The target was a urease accessory protein UreE-like protein from Chthoniobacter, possibly a single domain of it, and the binder was an antibody Fv. Every structure and binding outcome here was computed, and none was measured in an experiment.

The target sequence: MELIYHALSEQPESLPVLRIPVERLTLAKRRWRGVAEDGQEFGFDLETPLADGAAVFQSEVAVYVLAQKYEPVLEVRTSECGVRNGGDAARLGWMIGNLHFQIEIVEDVVRVMDDPAVRQLFEREGIIYSACKRVFHPLSGGHRH

The starting design: VH: EVQLQESGPSLVKPSQTLSLTCSVTGDRVNKEEWSWIRKFPGNKLEYMGYIDYDGDTYYHPSLKSRISITRDTSKNQYYLQLNSVTTEDTATYYCASDKELVWGAGTTVTVSS VL: DIVLTQSPATLSVTPGDSVSLSCRASQSVSLHLHWYQQKSHESPRLLIKYATILDSGIPSRFSGSGSGTDFTLSINSVETEDFGMYFCQQSYSKPYTFGGGTKLEIK

In silico complex, binder last:
């Protein structure tokens, strides 16, 4: 098992990439274990959590990078889904935030974890959503304290 | 603009395996949910199953023992295999994008000896 | 499985008539109900998505209404190109299911 204390400062461009799959909530931790695609085991003991895609180890044959797993999400395309203007989009974000869920915004899509409370909110408000799986990178909350 | 095109044999003998290919343009087979749907001679439609962006599959319970959906991300294609076919599997087969609600042109497969 | 029941099975009309097609779900599908048109030897063409949203390029004489279990596709002033089969589909719960269809034919 290789021990990782920090990300690589530079990523070699000439070596094949092997991925270390990891759940989003595990990736947010400072201490965790992962297994790469080739079966190589890693132990993480970090000063700060690493980001999705970080390069963490280089062998003679490969560079190992973190690969956040896909997870169930709900998506609302604000141009089509009962959201006709900026006010409607702001209200959507406010309603989701009022339930204490984080969102990700990708172009005109609002993405949130797939949760019964969020489904119930959207159905009650007549908001059209798609259930799918994504690599989910929610916005950092401004909550520090 | 997602486009889908089915290809494969039009005639398959009973007890053999039906194999179809869906070629996708305008999107990636590892980014969305991609399905197979068939239309029987009575205009009845059946959702056969899907493959998701991460390779997970769903199969209709009535087909679960006989169906396999796979993909090749380098060719941007996904595939249907239906084992042990009978004349009751005679249908027009469609591939479809579940996100965009777009269907391929369809390919008619006859199961006959 | 969620059963979608379309009625009537056949509608015979004269061009210029206005018609309504029914789709009823065995349990709520919320707004996740879509309407397709299929002409002979063609693939299904999406008309209405999510109960009420007209798909791009579809004539405004088509409209959809309903939520939950009862849905309607309306065609205001049927044109000769509108004759064919119409299907509803739910995308609320797997497996996704389809209605048995309504044939719109010339009287």
């Amino acid at each position: 098992m290789e021990l990782i204390y920090h990300a690589l400062s530079e990523q070699p461009e000439s070596l094949p990439v092997l991925r270390i799959p990891v759940e989003r909530l595990t990736l947010a931790k400072r201490r965790w274990r992962g297994v790469a695609e080739d079966g190589q085991e890693f132990g993480f003991d970090l000063e700060t959590p690493l980001a999705d895609g970080a390069a963490v180890f280089q062998s003679e044959v490969a560079v190992y990078v973190l690969a956040q797993k896909y997870e169930p999400v709900l998506e609302v395309r604000t141009s089509e889904c009962g959201v006709r203007n900026g006010g409607d989009a702001a209200r959507l974000g406010w309603m989701i935030g009022n339930l204490h869920f984080q969102i990700e915004i990708v172009e005109d899509v609002v993405r949130v974890m797939d949760d019964p409370a969020v489904r119930q909110l959207f159905e009650r408000e007549g908001i059209i959503y798609s259930a799918c799986k994504r690599v989910f990178h929610p916005l950092s909350g401004g909550h520090r304290h | 603009e997602v486009q889908l095109q089915e290809s494969g044999p039009s005639l398959v003998k009973p007890s053999q395996t039906l194999s179809l290919t869906c070629s996708v343009t305008g999107d990636r087979v590892n980014k969305e949910e991609w399905s197979w749907i068939r239309k029987f001679p009575g205009n009845k439609l059946e959702y056969m199953g899907y493959i998701d962006y991460d390779g997970d599959t769903y199969y209709h319970p009535s087909l679960k023992s006989r169906i396999s959906i796979t993909r090749d991300t380098s060719k941007n294609q996904y595939y249907l295999q239906l084992n042990s076919v009978t004349t009751e599997d005679t249908a027009t087969y469609y591939c479809a994008s579940d996100k965009e609600l777009v269907w391929g042109a369809g390919t008619t497969v006859t199961v006959s000896s | 499985d969620i059963v979608l029941t379309q009625s009537p099975a056949t509608l015979s009309v004269t061009p210029g008539d206005s018609v309504s097609l029914s789709c009823r779900a065995s349990q709520s599908v919320s707004l996740h109900l879509h309407w397709y048109q299929q002409k002979s030897h063609e693939s299904p063409r999406l008309l209405i998505k999510y109960a009420t949203i007209l798909d791009s390029g579809i004539p405004s004489r088509f409209s959809g209404s309903g939520s939950g279990t009862d849905f309607t596709l309306s065609i205001n002033s049927v044109e000769t190109e509108d004759f064919g089969m119409y299907f509803c589909q739910q995308s609320y719960s797997k497996p996704y299911t389809f209605g048995g269809g309504t044939k719109l034919e010339i009287k």

Binder residues carry H: or L: for the heavy or light chain, numbered sequentially along each; residues without a prefix are the target's.

The starting heavy chain faced a basic stretch of target strand. H:Glu32 formed a salt bridge with Arg134, and H:Asp56 with Lys133. H:Tyr53 lay against Tyr70 and Lys133, hydrogen bonding to the lysine's backbone, while H:Lys99 sat near the like charges of Arg77 and Arg134. The light chain reached from helical Glu123, across the loop holding Ile128 and Tyr129, to Ser130.

## Round 1: L:Tyr92

Serine in place of L:Tyr92 was disfavored by the calculation. This CDR-L3 tyrosine had rested against Glu123 and hydrogen bonded to it, whereas the variant could not be placed reliably on the target. Serine keeps a hydroxyl, but probably lacked the reach and surface of the ring.

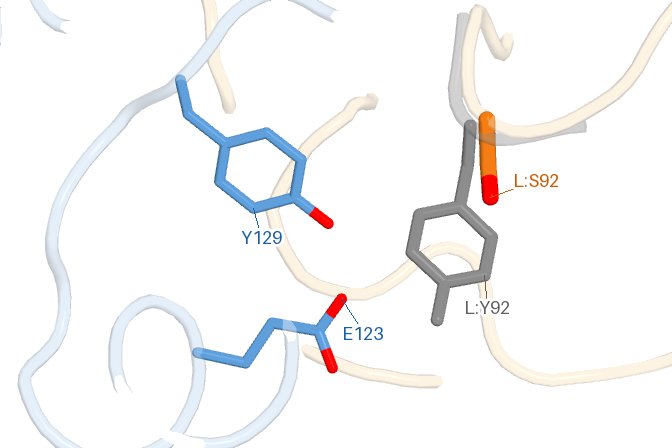
Serine in place of L:Tyr92 near Glu123 and Tyr129, with the old side chain gray, the new one orange and target residues blue. These views use one predicted model apiece and draw its polar contacts as dashes; the discussion ignores those that don't recur across predictions.

## Round 2: H:Lys31 and L:Ser30

With histidine in place of H:Lys31 and threonine in place of L:Ser30, predicted affinity fell. The CDR-H1 lysine had only grazed Arg134, and the CDR-L1 serine had leaned on Glu123. No dependable pose emerged, and neither edit could be singled out.

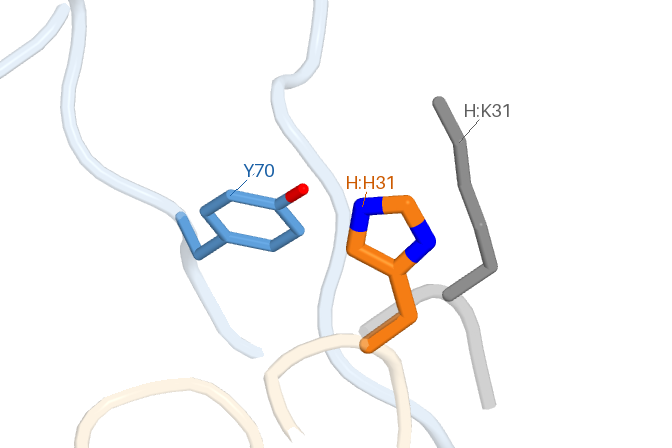
Histidine in place of H:Lys31, with Tyr70.

## Round 3: L:Tyr50

Methionine in place of L:Tyr50 lowered predicted affinity. The CDR-L2 tyrosine had covered Ile128 and hydrogen bonded to Ser130. Methionine is hydrophobic but has neither ring nor hydroxyl, which may explain why its pose was uncertain.

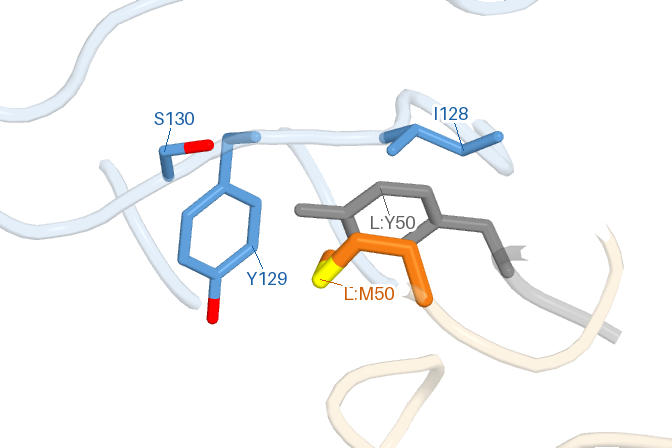
Methionine in place of L:Tyr50, with Ile128, Tyr129 and Ser130.

## Round 4: H:Asp54 and L:Leu31

The calculation disfavored histidine in place of H:Asp54 together with valine in place of L:Leu31. The CDR-H2 aspartate had brushed Tyr70 and Lys133, and the CDR-L1 leucine had lain against Gly126. Losing an acid near a lysine or shortening a hydrophobic side chain could each have hurt, but no trustworthy pose showed which.

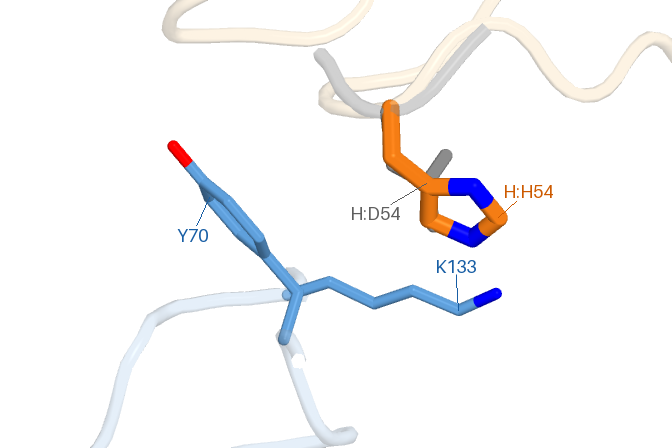
Histidine in place of H:Asp54, laid onto the earlier design's pose, with Tyr70 and Lys133.

## Round 5: L:Tyr50

Predicted affinity fell with valine in place of L:Tyr50, and the binding position was unresolved. Valine is probably too short to cover Ile128 as tyrosine had, and its side chain offers Ser130 no hydrogen bond.

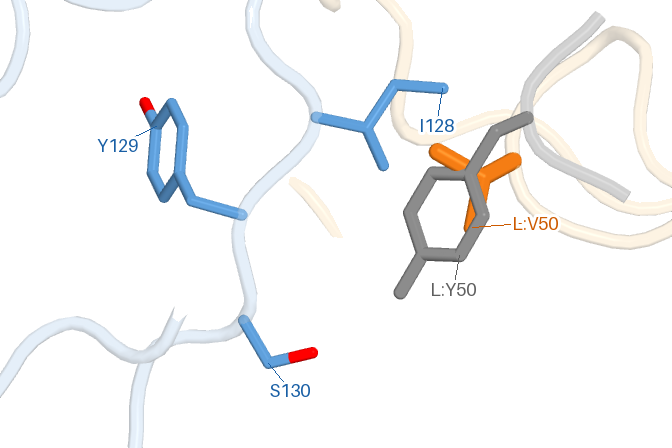
Valine in place of L:Tyr50, with Ile128, Tyr129 and Ser130.

## Round 6: L:Tyr50

Isoleucine in place of L:Tyr50 was also disfavored by the calculation, again without a settled pose. Alongside methionine and valine, it suggested that hydrophobicity alone was insufficient beside Ile128 and Ser130. The flat ring, its hydroxyl or both seemed to matter.

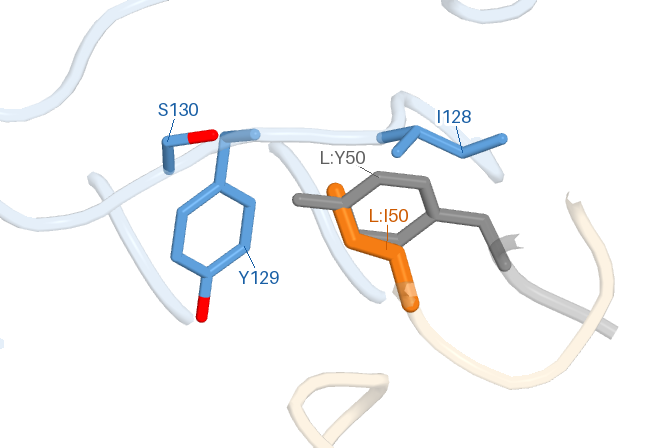
Isoleucine in place of L:Tyr50, with Ile128, Tyr129 and Ser130.

## Round 7: H:Asp56 and L:Tyr50

Combining tyrosine in place of H:Asp56 with isoleucine in place of L:Tyr50 reduced predicted affinity. The CDR-H2 edit removed the charge that had paired with Lys133, and the resulting pose was unreliable. Because isoleucine had already been disfavored alone, the aspartate's own worth remained unclear.

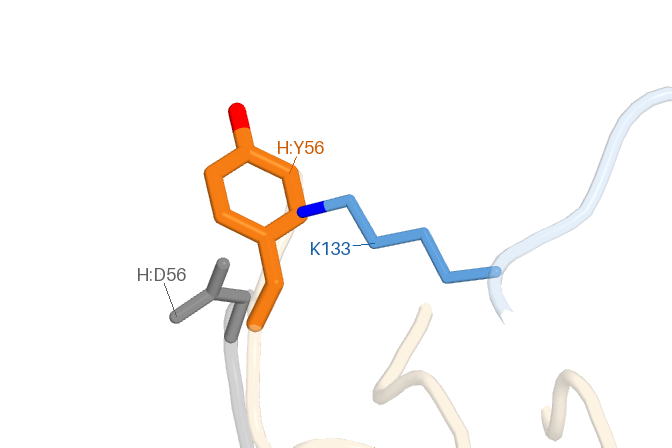
Tyrosine in place of H:Asp56, laid onto the earlier design's pose, with Lys133.

## Round 8: L:Tyr92

With asparagine in place of L:Tyr92, predicted affinity dropped, and no clear placement was found. An amide can donate hydrogen bonds, but like serine it presumably could not replace the broad ring against Glu123.

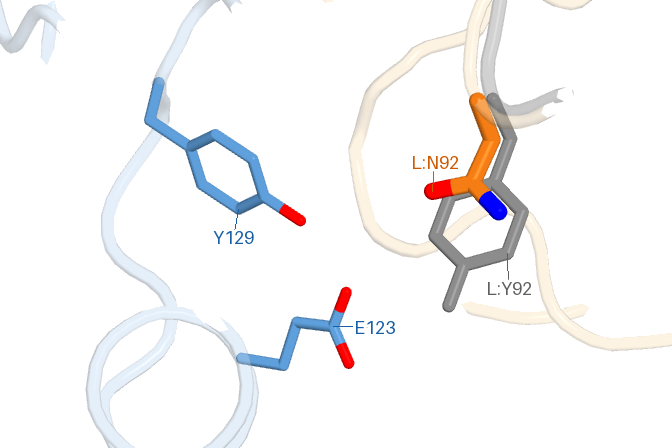
Asparagine in place of L:Tyr92, with Glu123 and Tyr129.

## Round 9: L:His32 and L:Lys49

Isoleucine in place of L:His32, paired with histidine in place of L:Lys49, was disfavored by the calculation. The CDR-L1 histidine had lain against Tyr129 and hydrogen bonded to its backbone, which an isoleucine side chain cannot do. The framework lysine had just reached Glu80. The variant's pose was doubtful, and either edit could have been responsible.

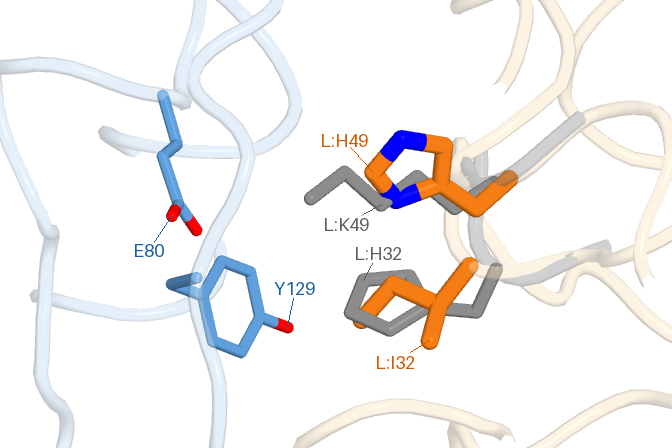
Isoleucine in place of L:His32 and histidine in place of L:Lys49, with Glu80 and Tyr129.

## Round 10: L:Tyr92

Aspartate in place of L:Tyr92 brought a fall in predicted affinity and no credible pose. Its charge might repel Glu123, but neutral serine and asparagine had also been disfavored, so losing the large tyrosine was the likelier common cause. The starting design remained the best design so far.

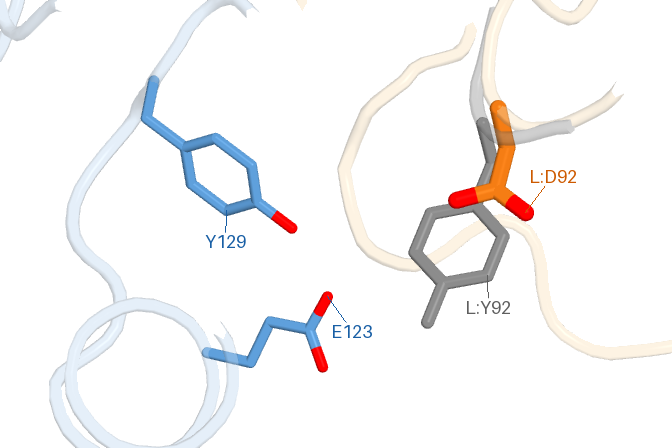
Aspartate in place of L:Tyr92, with Glu123 and Tyr129.

## Round 11: L:Leu31

With methionine in place of L:Leu31, predicted affinity rose. Leucine had met Gly126, whereas the longer, flexible methionine reached Ile128, plausibly a better hydrophobic partner. Elsewhere, H:Lys99 gained a salt bridge with Glu75 and L:Ile53 settled against Glu80, while H:Asp56 lost its bridge to Lys133. This became the best design so far.

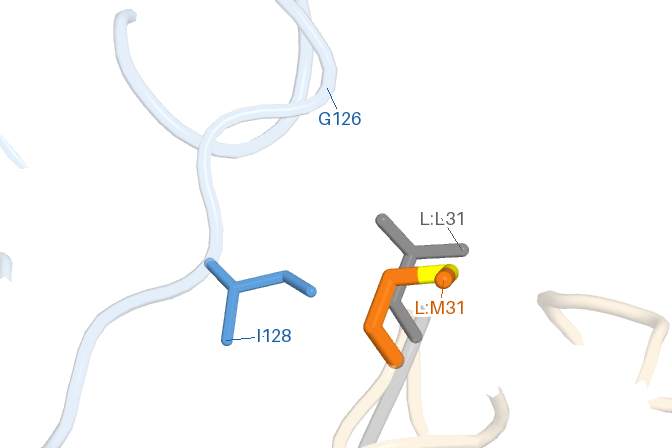
Methionine in place of L:Leu31, with Gly126 and Ile128.

## Round 12: H:Lys99 and L:Ser30

Glutamate in place of H:Lys99, along with alanine in place of L:Ser30, was strongly favored by the calculation. The CDR-H3 lysine had paired with Glu75 but sat close to positive Arg134; glutamate formed a salt bridge with that arginine instead. Alanine touched Glu123, as serine had.

Meanwhile H:Asp56 regained Lys133, H:Asp54 nestled against Tyr70 and L:Tyr50 against Ser130, and H:Glu32 lost its bridge to Arg134. Turning repulsion into attraction was an appealing explanation, but neither edit was tested alone. Both were carried forward.

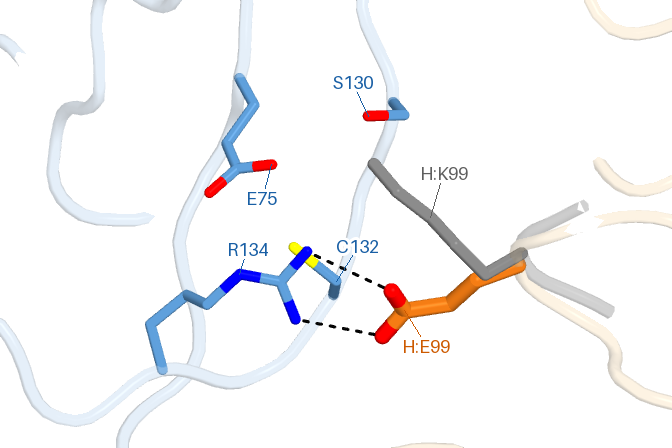
Glutamate in place of H:Lys99, with Glu75, Ser130, Cys132 and Arg134.

## Round 13: H:Glu99 and L:His32

Predicted affinity fell sharply with tryptophan in place of H:Glu99 and leucine in place of L:His32. Tryptophan lay against Cys132 and Lys133, but the Arg134 salt bridge was gone. Leucine still touched Tyr129, without the hydrogen bond to its backbone.

H:Tyr53 gained a hydrogen bond to the Tyr70 backbone, and L:Ala30 met Tyr129. However, H:Asp54 left Tyr70, H:Asp56 lost Lys133, and L:Tyr92 no longer rested on Glu123. Hydrophobic contact apparently could not repay the lost polar pairings, though each edit's share was unknown.

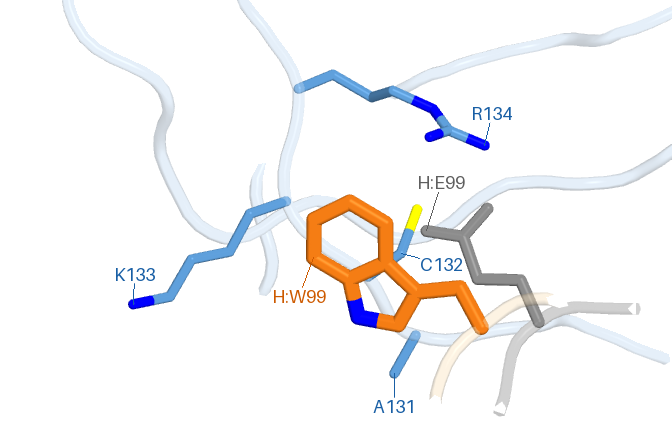
Tryptophan in place of H:Glu99, with Ala131, Cys132, Lys133 and Arg134.

## Round 14: H:Glu32

The calculation favored aspartate in place of H:Glu32. Neither side chain held a steady target contact at this CDR-H1 position, so direct contacts did not explain the gain. The shorter acid may have acted indirectly, since H:Asp54 traded its contact with Tyr70 for a salt bridge with Lys133. The edit joined the best design so far.

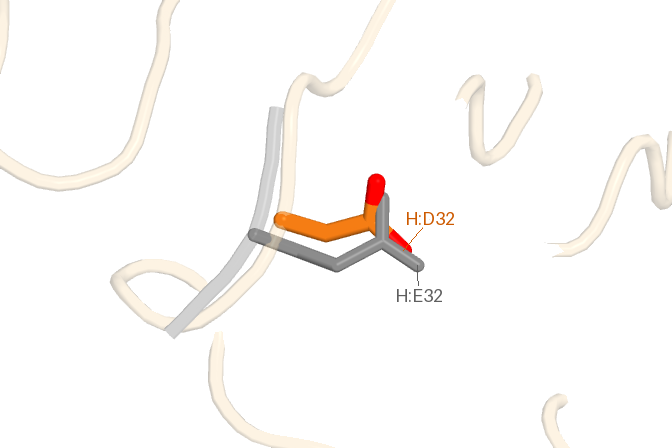
Aspartate in place of H:Glu32, with no target residue close enough to draw.

## Round 15: H:Asn30

Threonine in place of H:Asn30 left predicted affinity about the same. The CDR-H1 asparagine had a backbone hydrogen bond with Tyr70, while threonine only skimmed that residue, suggesting that the bond contributed little. Asparagine stayed.

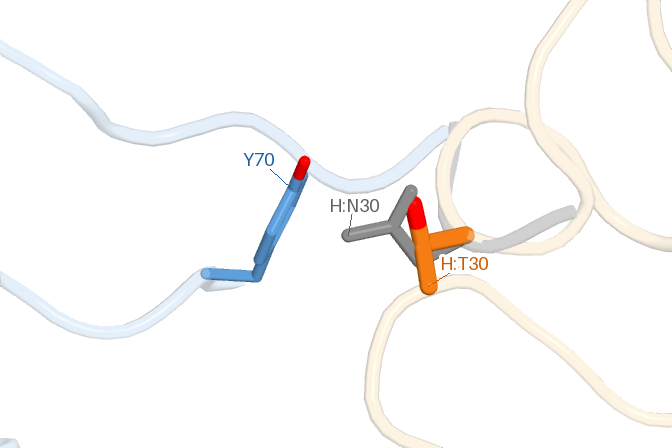
Threonine in place of H:Asn30, with Tyr70.

## Round 16: H:Asp54

Lysine in place of H:Asp54 was heavily disfavored by the calculation. The aspartate had formed a salt bridge with Lys133, and the variant had no convincing pose. Reversing the charge probably introduced repulsion, and the earlier histidine variant was also consistent with a preference for an acid here.

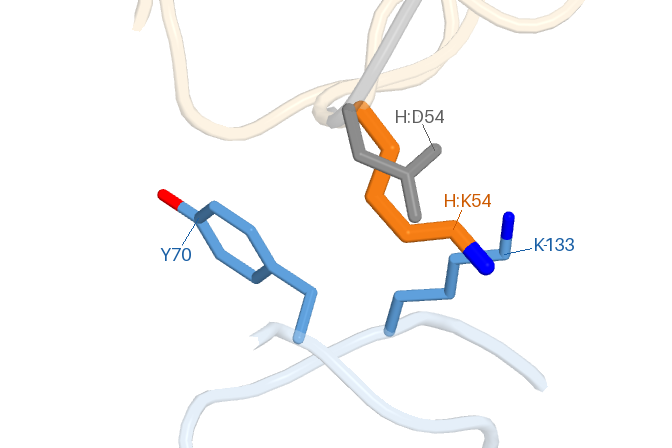
Lysine in place of H:Asp54, laid onto the earlier design's pose, with Tyr70 and Lys133.

## What this target wants

The best design overall came from round 14, carrying L:Ala30, L:Met31, H:Asp32 and H:Glu99. Its predicted affinity was far above the start's, and its interface was modelled confidently.

Its sequence: VH: EVQLQESGPSLVKPSQTLSLTCSVTGDRVNKDEWSWIRKFPGNKLEYMGYIDYDGDTYYHPSLKSRISITRDTSKNQYYLQLNSVTTEDTATYYCASDEELVWGAGTTVTVSS VL: DIVLTQSPATLSVTPGDSVSLSCRASQSVAMHLHWYQQKSHESPRLLIKYATILDSGIPSRFSGSGSGTDFTLSINSVETEDFGMYFCQQSYSKPYTFGGGTKLEIK

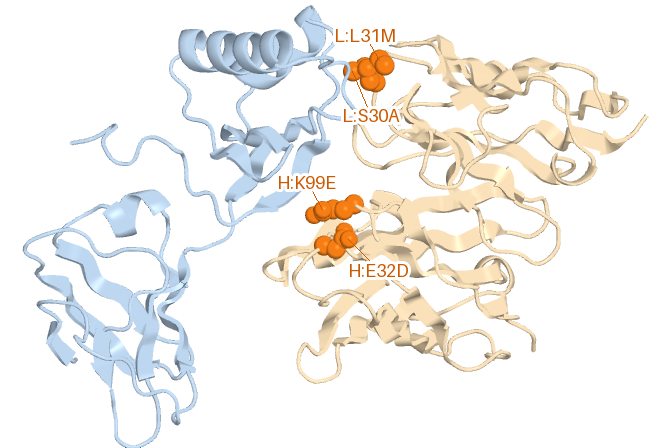
The final complex, with the target pale blue, the binder pale orange and side chains that differ from the start as orange spheres.

The predictions favored acids facing the target's basic strand: H:Asp52, H:Asp54 and H:Asp56 around Lys133, and H:Glu99 at Arg134, with the shorter H:Asp32 apparently helping indirectly. H:Tyr53 supplied a ring against Tyr70, Cys132 and Lys133, although neither it nor H:Asp52 was varied.

On the light chain, they favored tyrosine at L:92 against Glu123, tyrosine at L:50 over Ile128 and Ser130, and a long hydrophobic methionine at L:31 reaching Ile128. The favored design also had small L:Ala30 beside Glu123, L:His32 bonded to the Tyr129 backbone, L:Lys49 paired with Glu80 and L:Ile53 touching Glu80 and Ile128, though their separate contributions were not isolated.

The predictions argued against positive charge facing Lys133 or Arg134, small polar residues at L:92 and aliphatic residues at L:50. On the evidence of paired edits only, they also discouraged trading the polar contacts of H:Glu99 and L:His32 for hydrophobic bulk.